# Substitutions in an antibody Fv modelled against Richelia ferredoxin

This site on Richelia ferredoxin poses a mixed chemical problem: acidic side chains and a lysine lie beside exposed aliphatic ones, so a binder must cover nonpolar surface without leaving buried charges unpaired. All structures were predicted, and each substitution's effect was inferred from the modelled interface rather than measured.

Target sequence: MSNINFINEKKEVVAATGANLRQKAIENGVGIYKIFGKMMNCSGCGQCGTCAVEILDGIENLSSPTEAENRLLRKKPANFRLACQTLVNGSVDVVTKP

Starting Fv: VH: QVQLLESGAELARPGASVKLSCKASGYGFTFYDMQWVRQRPGQGLEWIGAIDPDNGGTRYSQKFKGKATLTADTSSSTASMQLSSLASEDSAVYYCARGITLLKYWGQGTSVTVSS VL: DIQMTQSPSSLSASLGGKVTITCKANQDIDKRLAWYQHKPGKGPRLLIYYGDYLNSGISSRFSGSGSGRDYSFSISNLEPEDAATYYCLQYEDEPYTFGGGTKLEIK

Computed backbone of the complex, before any changes:
């Protein structure tokens, strides 16, 4: 079992190994999209950068970055991920809407 | 249990160089930067710079360019800082800290004393 | 460079009391602000990050607040082990910069 700590929301979510970060955020009422992204996102298909999050701890507990992430986040710091592309395999500290 | 174990105290003469080490354990060494901070006697904390151990890329505070050189050895999970041309104002406690942005875990500090 | 102004520089308080320390940045740091406790002979201890998030294992007697340029840190129900120097750190942009520190004495 893994703990996803949503820093902005001060919410800790328990998830099974391999859980999708976007899905767990949505299921638990954690907003991951800014206003513009709520209207124009790709519904988690990995074709847009609107689900970007910042990882403050637990980077090694996440699935490897996907090709979509490498492309869409190329100008962002190394601790940025796309929530829709990220599987959680251990505890992680996540900043939404960075 | 993330641990950062720093090397032992150093006593040096002016003009010498020292190399401080920070051995990391309890996490994937290449996943995070190693950053360095100092505290001179009676003073606050100052950021020195950072190294990305995955590619060796470094960033330095302007004050420490030419003074500090950061390296990382992934085979031993050890980050190092060399301080050159030591002067009395370089006497301080030097800390390593882990983080790409947030400095969450810190070493215990290495004391460097420069005396003639 | 981002400058951090921390107040006060020193402070004396009674057991069981409450103290508040402030940090002001000269530009918006978007809650990239951490608070550390530092005791002689030890590395700094992270208490609060992202402005108001309590680090795991840290007592809820410690709290943080603020946004933009203005941040506050408080310790309630003071205990003897709270005697230390406290620092804020902005981590929005390099070079990272610390506040000047606040030395807390417990009477």
């Amino acid at each position: 079992m893994s703990n996803i700590n949503f820093i902005n929301e001060k919410k800790e979510v328990v998830a099974a190994t391999g859980a999708n970060l976007r899905q767990k955020a949505i299921e638990n009422g954690v907003g991951i999209y800014k206003i513009f992204g709520k209207m124009m996102n790709c519904s988690g298909c990995g074709q847009c950068g609107t689900c970007a999050v910042e990882i403050l701890d637990g980077i090694e507990n996440l699935s490897s970055p996907t090709e979509a992430e490498n492309r869409l986040l190329r100008k962002k710091p190394a601790n940025f991920r796309l929530a829709c592309q990220t599987l959680v395999n251990g505890s992680v500290d996540v900043v939404t809407k960075p | 249990q993330v641990q950062l174990l720093e090397s032992g105290a150093e006593l040096a003469r002016p003009g010498a160089s020292v190399k401080l080490s920070c051995k990391a354990s309890g996490y994937g060494f290449t996943f995070y930067d190693m950053q360095w901070v100092r505290q001179r006697p009676g003073q606050g904390l100052e950021w020195i710079g950072a190294i990305d151990p995955d590619n060796g890329g470094t960033r330095y505070s302007q004050k420490f360019k030419g003074k500090a050189t950061l390296t990382a050895d992934t085979s031993s999970s050890t980050a190092s800082m060399q301080l050159s041309s030591l002067a009395s104002e370089d006497s301080a406690v030097y800390y390593c800290a882990r983080g790409i942005t947030l400095l969450k875990y810190w070493g215990q500090g290495t004391s460097v004393t420069v005396s003639s | 460079d981002i400058q951090m102004t921390q107040s006060p520089s020193s402070l004396s308080a009674s057991l069981g009391g409450k103290v508040t320390i402030t940090c002001k940045a000269n530009q918006d740091i978007d809650k990239r602000l951490a608070w550390y406790q530092h005791k002689p002979g030890k590395g700094p201890r992270l208490l609060i990050y992202y402005g108001d998030y309590l680090n795991s294992g840290i007592s809820s007697r410690f709290s943080g607040s603020g946004s933009g340029r203005d941040y506050s840190f408080s310790i309630s129900n003071l205990e003897p082990e709270d005697a230390a120097t406290y620092y804020c750190l902005q981590y929005e942009d390099e070079p990272y910069t610390f506040g000047g520190g606040t030395k807390l004495e417990i009477k």

Numbering runs sequentially along each chain. Binder residues are marked VH or VL, and the template is the best design at each stage.

## Trial 1: VH asparagine 55 to aspartate, VL aspartate 30 to asparagine

Neither VH Asn55 in CDR-H2 nor VL Asp30 in CDR-L1 touched the target consistently. Exchanging amide and acid at these positions was expected to leave affinity essentially unchanged, and the starting design remained the template. The new side chains also found no partners, which probably explained the indifference.

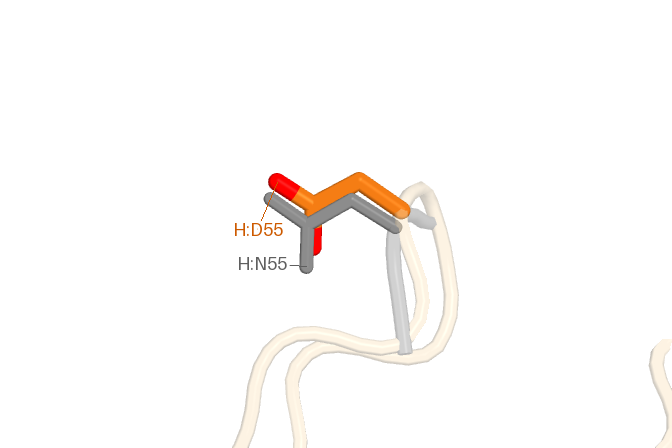
VH asparagine 55 to aspartate, with no target residue near enough to draw; close-ups show old side chains gray, new ones orange and target residues blue. Each close-up shows one of several predicted models, with close polar atoms joined by dashes; only those that persist from model to model count as bonds in the text.

## Trial 2: VH lysine 104 to asparagine, VH tyrosine 105 to histidine

In CDR-H3, VH Lys104 formed salt bridges with target Asp57 and Asp93, while VH Tyr105 hydrogen-bonded to the former. The pair was expected to reduce affinity sharply and was discarded. The variant could not be placed reliably on the target. Losing a cation shared between two carboxylates was a plausible cause, although the substitutions were not separated.

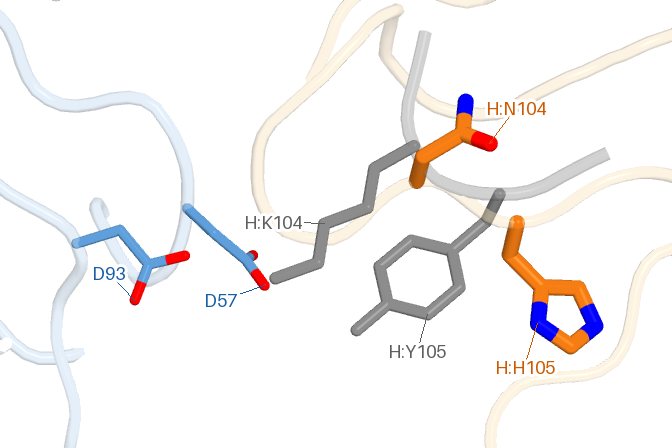
VH lysine 104 to asparagine and tyrosine 105 to histidine, overlaid on the template's pose beside target Asp57 and Asp93.

## Trial 3: VL tyrosine 91 to tryptophan, VL tyrosine 96 to histidine

Both CDR-L3 tyrosines lacked persistent target contacts. Replacing them was expected to enhance affinity, and this variant became the template. VL Trp91 grazed target Glu54 and Leu56, VL His96 remained unengaged, and VL Lys31 replaced VL Tyr50 as hydrogen-bond partner to target Asn8. The larger indole may have extended nonpolar coverage, though its contribution was not isolated.

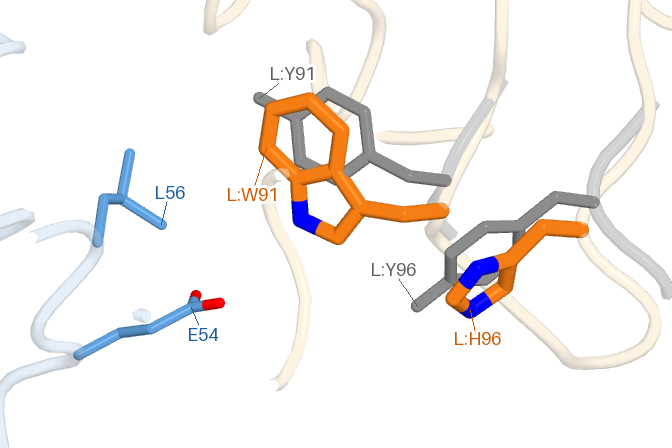
VL tyrosine 91 to tryptophan and tyrosine 96 to histidine, with target Glu54 and Leu56.

## Trial 4: VH tyrosine 32 to arginine, VH tyrosine 105 to glycine

VH Tyr32 in CDR-H1 lay against target Ile59 and Glu60, hydrogen-bonding to target Asp57, Glu60 and the backbone of Gly58 and Ile59. VH Tyr105 only brushed target Asp57. Expected affinity fell, so the template stood. VH Arg32 formed salt bridges with both acids, while VH Gly105 made no lasting contact. Charge pairing perhaps failed to replace the ring's packing and backbone bonds, or glycine loosened CDR-H3.

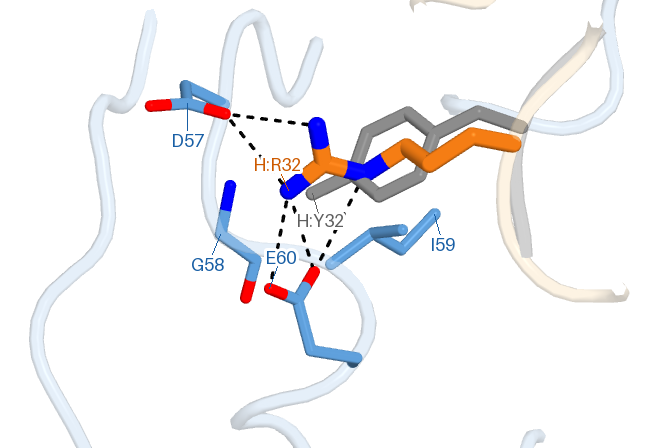
VH tyrosine 32 to arginine, with target Asp57, Gly58, Ile59 and Glu60.

## Trial 5: VH phenylalanine 31 to tyrosine, VH isoleucine 100 to valine

VH Phe31 in CDR-H1 rested on target Ile59 and Glu60, and VH Ile100 in CDR-H3 on target Ala78 and Asn79. No appreciable change in affinity was expected, and neither substitution was kept. Tyrosine preserved both ring contacts, while the shorter valine retained only target Asn79. These conservative replacements apparently maintained enough packing.

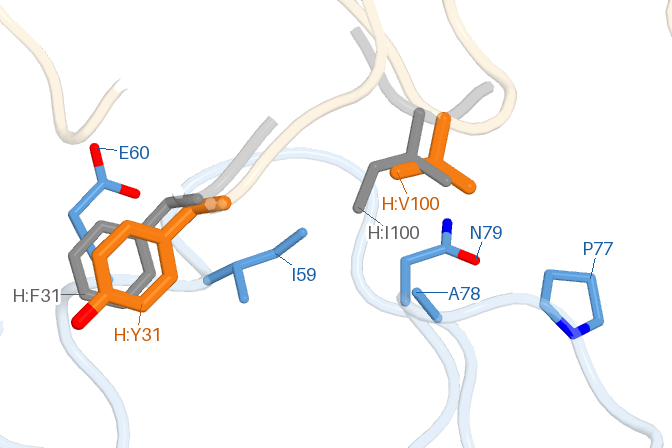
VH phenylalanine 31 to tyrosine and isoleucine 100 to valine, with target Ile59, Glu60, Ala78 and Asn79.

## Trial 6: VL arginine 32 to valine, VL tyrosine 50 to isoleucine

VL Arg32 in CDR-L1 paired with target Glu54, and VL Tyr50 in CDR-L2 covered target Ile7 and Val95. A large reduction in affinity was expected, leaving the template in place. No dependable binding geometry emerged. Short, branched side chains offer neither a charge nor a broad aromatic face, and either loss could have mattered.

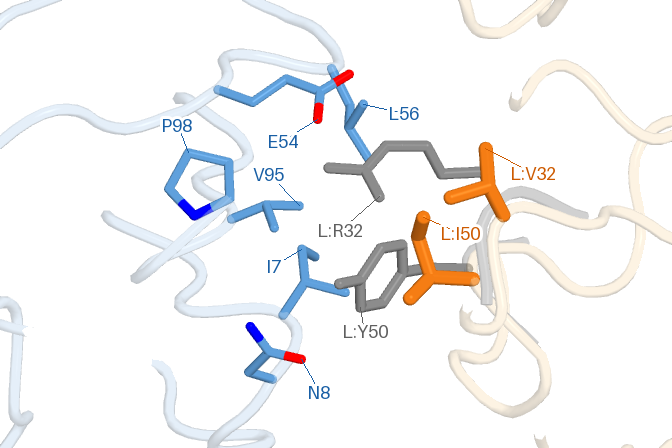
VL arginine 32 to valine and tyrosine 50 to isoleucine, superposed on the template's pose near target Ile7, Glu54 and Val95.

## Trial 7: VH arginine 98 to tyrosine, VL tyrosine 53 to methionine

VH Arg98 in CDR-H3 made a salt bridge to target Asp57, while VL Tyr53 in CDR-L2 leaned on target Ile7 and Lys10. The substitutions were expected to reduce affinity greatly and were dropped. The Fv's position became too uncertain to assign contacts. Removing the charge, trading a rigid ring for a flexible chain, or both may have been responsible.

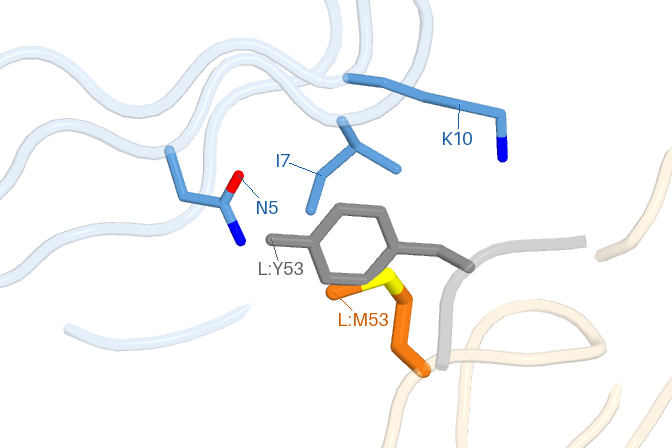
VL tyrosine 53 to methionine, with target Asn5, Ile7 and Lys10.

## Trial 8: VH leucine 102 to aspartate, VL tyrosine 53 to histidine

VH Leu102 in CDR-H3 met target Leu56, and VL Tyr53 covered target Ile7 and Lys10. Predicted affinity dropped steeply, and the template was retained. The complex had no trustworthy arrangement. Aspartate would probably be costly against a leucine surrounded by acids, and histidine offers less nonpolar surface than tyrosine.

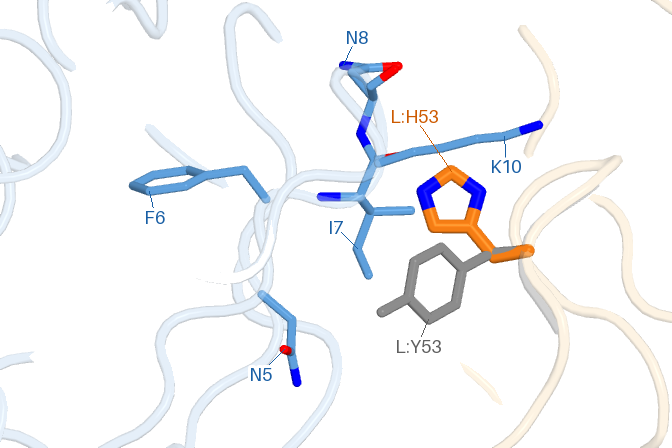
VL tyrosine 53 to histidine, overlaid on the template's pose near target Ile7, Asn8 and Lys10.

## Trial 9: VH aspartate 54 to lysine, VL aspartate 30 to asparagine

Neither VH Asp54 in CDR-H2 nor VL Asp30 had a regular partner on the target. Together the substitutions were expected to enhance affinity, and both entered the template. Neither new residue engaged the target, so direct contacts did not explain the gain. A more positive Fv may have suited the acidic ferredoxin at long range.

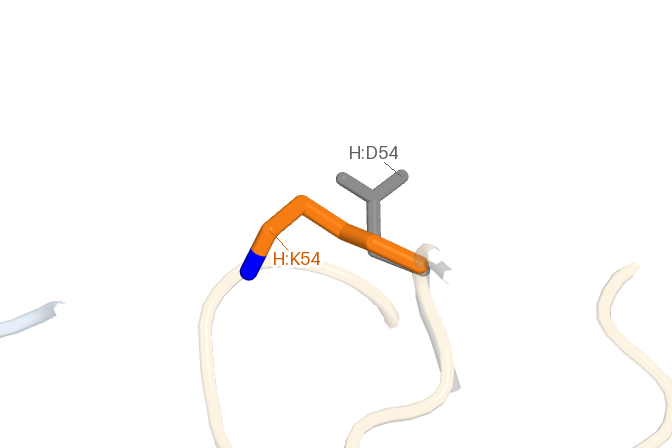
VH aspartate 54 to lysine, with no target residue close enough to draw.

## Trial 10: VL leucine 33 to isoleucine, VL glycine 51 to alanine

VL Leu33 in CDR-L1 and VL Gly51 in CDR-L2 adjoined interface residues without steadily touching the target themselves. Affinity was expected to stay about level, and the template was unchanged. The replacements likewise made no sustained contacts, suggesting that the loops accommodated these small changes in shape.

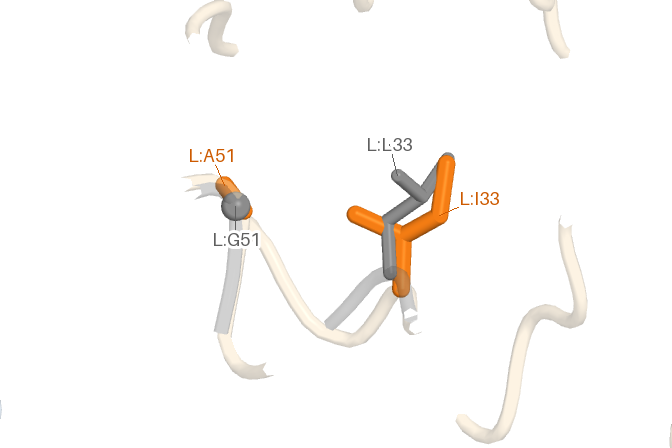
VL leucine 33 to isoleucine and glycine 51 to alanine, with no target residue within drawing range.

## Trial 11: VH arginine 98 to histidine, VL aspartate 52 to arginine

VH Arg98 formed a salt bridge with target Asp57, as did VL Asp52 in CDR-L2 with target Lys10. This combination was expected to reduce affinity severely and was set aside. VH His98 only skimmed target Asp57, VL Arg52 had no stable partner, and the bridge from VL Arg32 to target Glu54 also vanished. The combined loss of ion pairs was the likely cause.

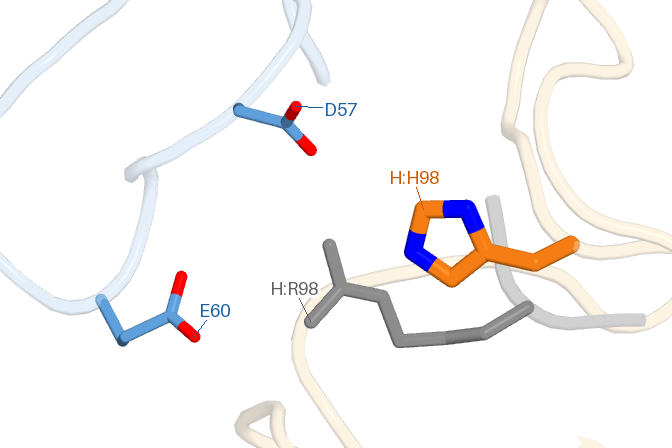
VH arginine 98 to histidine, with target Asp57 and Glu60.

## Trial 12: VH lysine 54 to aspartate, VL tryptophan 91 to tyrosine

VH Lys54 had no consistent contact, whereas VL Trp91 now sat against target Leu56. Restoring both starting residues was expected to reduce affinity greatly, so lysine and tryptophan stayed. VH Asp54 remained unengaged, and VL Tyr91 scarcely reached target Leu56. Weaker packing and long-range repulsion would fit trials 3 and 9, but their shares were unresolved.

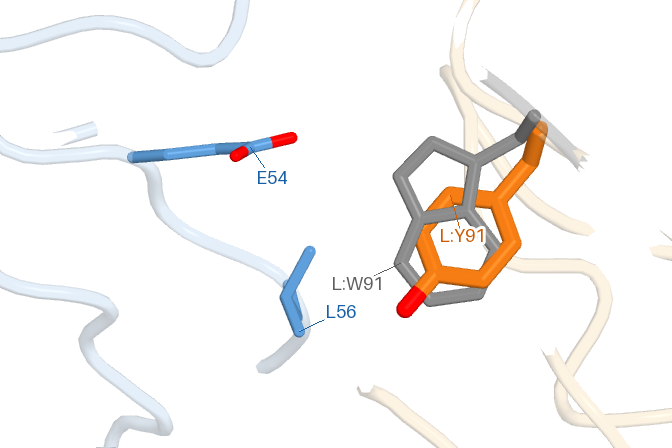
VL tryptophan 91 to tyrosine, with target Glu54 and Leu56.

## Trial 13: VH tyrosine 27 to phenylalanine, VH glycine 57 to aspartate

VH Tyr27 in CDR-H1 lightly touched target Glu60, and VH Gly57 in CDR-H2 had no lasting contact. Enhanced affinity was expected, and both substitutions were carried forward. Their own contacts were unchanged, but the VH Gly28 backbone gained a hydrogen bond to target Glu60, VH Ile100 shifted from target Ala78 to Ile59, and VL Tyr49 reached target Ile7. VH Tyr32 lost its bond to target Asp57. Since an acid was added, subtle repositioning seemed a likelier explanation than overall charge.

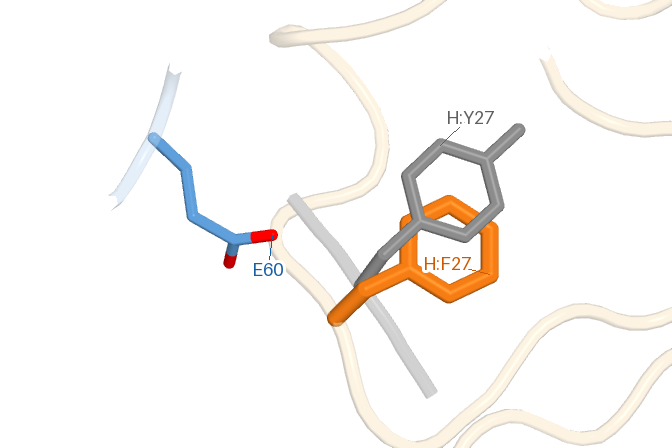
VH tyrosine 27 to phenylalanine, with target Glu60.

## Trial 14: VL arginine 32 to lysine, VL tyrosine 53 to glycine

VL Arg32 bridged to target Glu54, and VL Tyr53 lay over target Ile7 and Lys10. The pair was expected to reduce affinity and was not adopted. Neither replacement held a contact, and VL Tyr49 lost its packing on target Leu56 and its bond to target Asp93. Lysine may have lacked arginine's reach, while glycine left no side chain to pack.

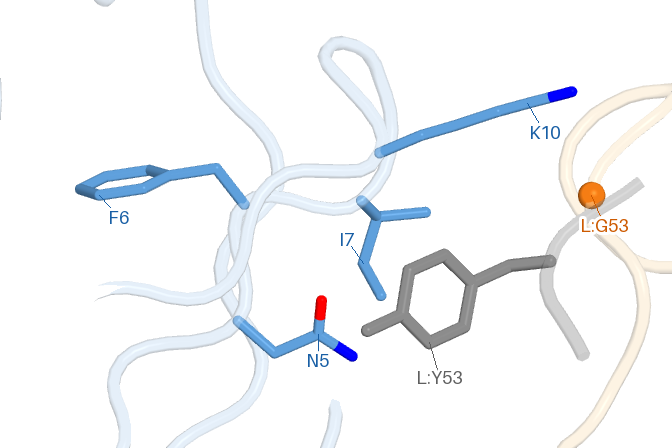
VL tyrosine 53 to glycine, with target Asn5, Phe6, Ile7 and Lys10.

## Trial 15: VH tyrosine 105 to asparagine, VL tyrosine 50 to arginine

VH Tyr105 grazed target Asp57, while VL Tyr50 spanned target Ile7, Leu56 and Val95. Expected affinity declined, and the template stood. VH Asn105 was unengaged. VL Arg50 still met target Ile7 and Val95 and hydrogen-bonded to target Asn8, but both it and VL Trp91 lacked the earlier packing against target Leu56. Uncovering that leucine may have outweighed the new bond.

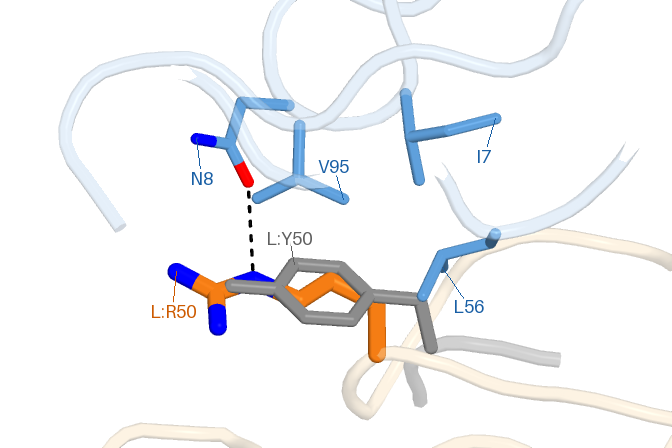
VL tyrosine 50 to arginine, with target Ile7, Asn8, Leu56 and Val95.

## Trial 16: VH phenylalanine 31 to histidine, VL tyrosine 49 to tryptophan

VH Phe31 rested on target Glu60. The framework residue VL Tyr49 contacted target Ile7, Leu56 and Asp93, hydrogen-bonding to the last. The variant was rejected, with affinity expected to fall sharply. VH His31 lay against target Ile59 and Glu60, and VL Trp49 kept the tyrosine's packing partners but not its hydrogen bond. VL Tyr50 and Tyr53 also lost some packing, suggesting that the bulky indole disturbed its neighbours, although histidine may have contributed.

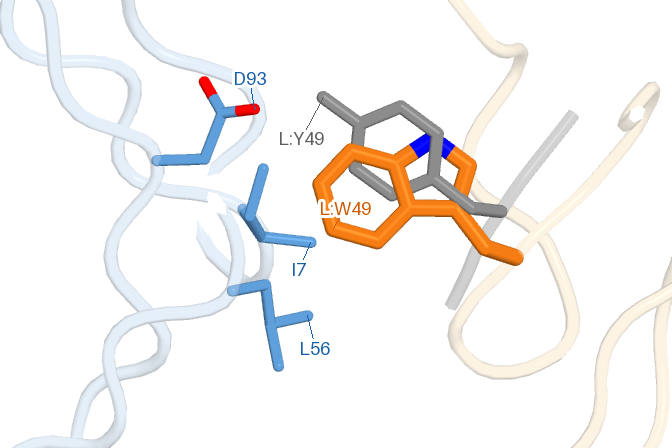
VL tyrosine 49 to tryptophan, with target Ile7, Leu56 and Asp93.

## Trial 17: VH phenylalanine 31 to isoleucine, VL aspartate 52 to tyrosine

VH Phe31 touched target Glu60, and VL Asp52 paired with target Lys10. These substitutions were expected to reduce affinity, and neither was retained. VH Ile31 contacted target Ile59 and Glu60, while VL Tyr52 packed against target Ile7 and Lys10 and hydrogen-bonded to the former's backbone. The added contacts apparently did not repay the lost salt bridges, one to target Lys10 and another from VH Lys104 to target Asp93.

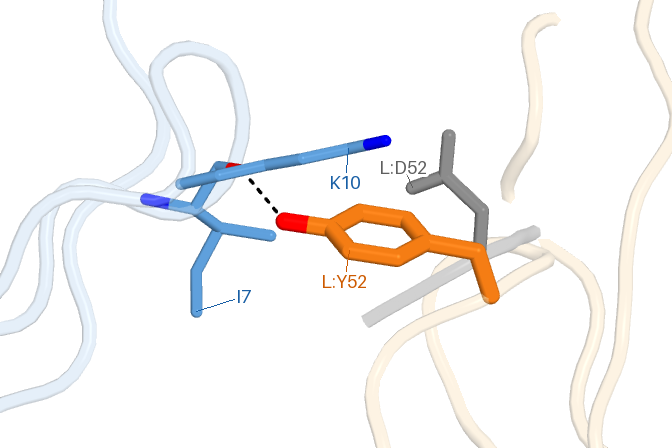
VL aspartate 52 to tyrosine, with target Ile7 and Lys10.

## The final template and what the predictions favored

The best design came from trial 13 and was expected to have much higher affinity than the start. Its substituted residues were VH Phe27, Lys54 and Asp57, and VL Asn30, Trp91 and His96.

Final Fv: VH: QVQLLESGAELARPGASVKLSCKASGFGFTFYDMQWVRQRPGQGLEWIGAIDPKNGDTRYSQKFKGKATLTADTSSSTASMQLSSLASEDSAVYYCARGITLLKYWGQGTSVTVSS VL: DIQMTQSPSSLSASLGGKVTITCKANQDINKRLAWYQHKPGKGPRLLIYYGDYLNSGISSRFSGSGSGRDYSFSISNLEPEDAATYYCLQWEDEPHTFGGGTKLEIK

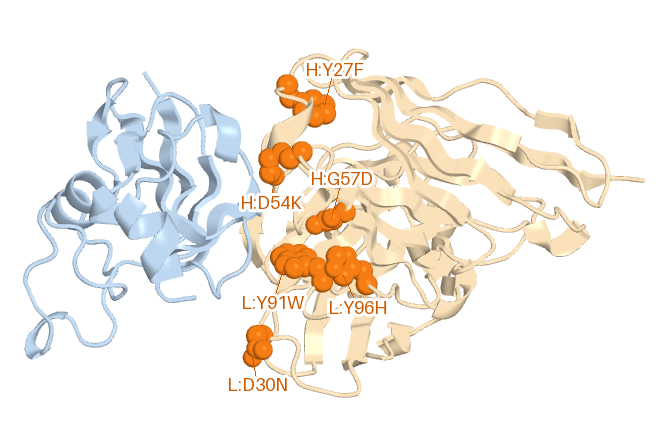
The final complex, with the target pale blue, the binder pale orange and side chains differing from the start as orange spheres.

The predictions favored matched charges around an aromatic core. The charged positions were VH Arg98 and Lys104 facing target Asp57, with that lysine also reaching target Asp93, VL Arg32 facing target Glu54, and VL Asp52 facing target Lys10. Tyrosines at VL 49, 50 and 53 and tryptophan at VL 91 together covered target Ile7, Leu56 and Val95. VH Tyr32 supplied packing and hydrogen bonds along target Gly58 to Glu60, supported by an aromatic ring at VH 31 and a branched aliphatic residue at VH 100.

Gains in predicted affinity came from positions with little or no initial contact. Disfavored variants broke salt bridges, replaced the core tyrosines, even with tryptophan, or put an acid at VH 102 beside target Leu56. Because every trial paired two substitutions, these preferences for individual positions remain inferences.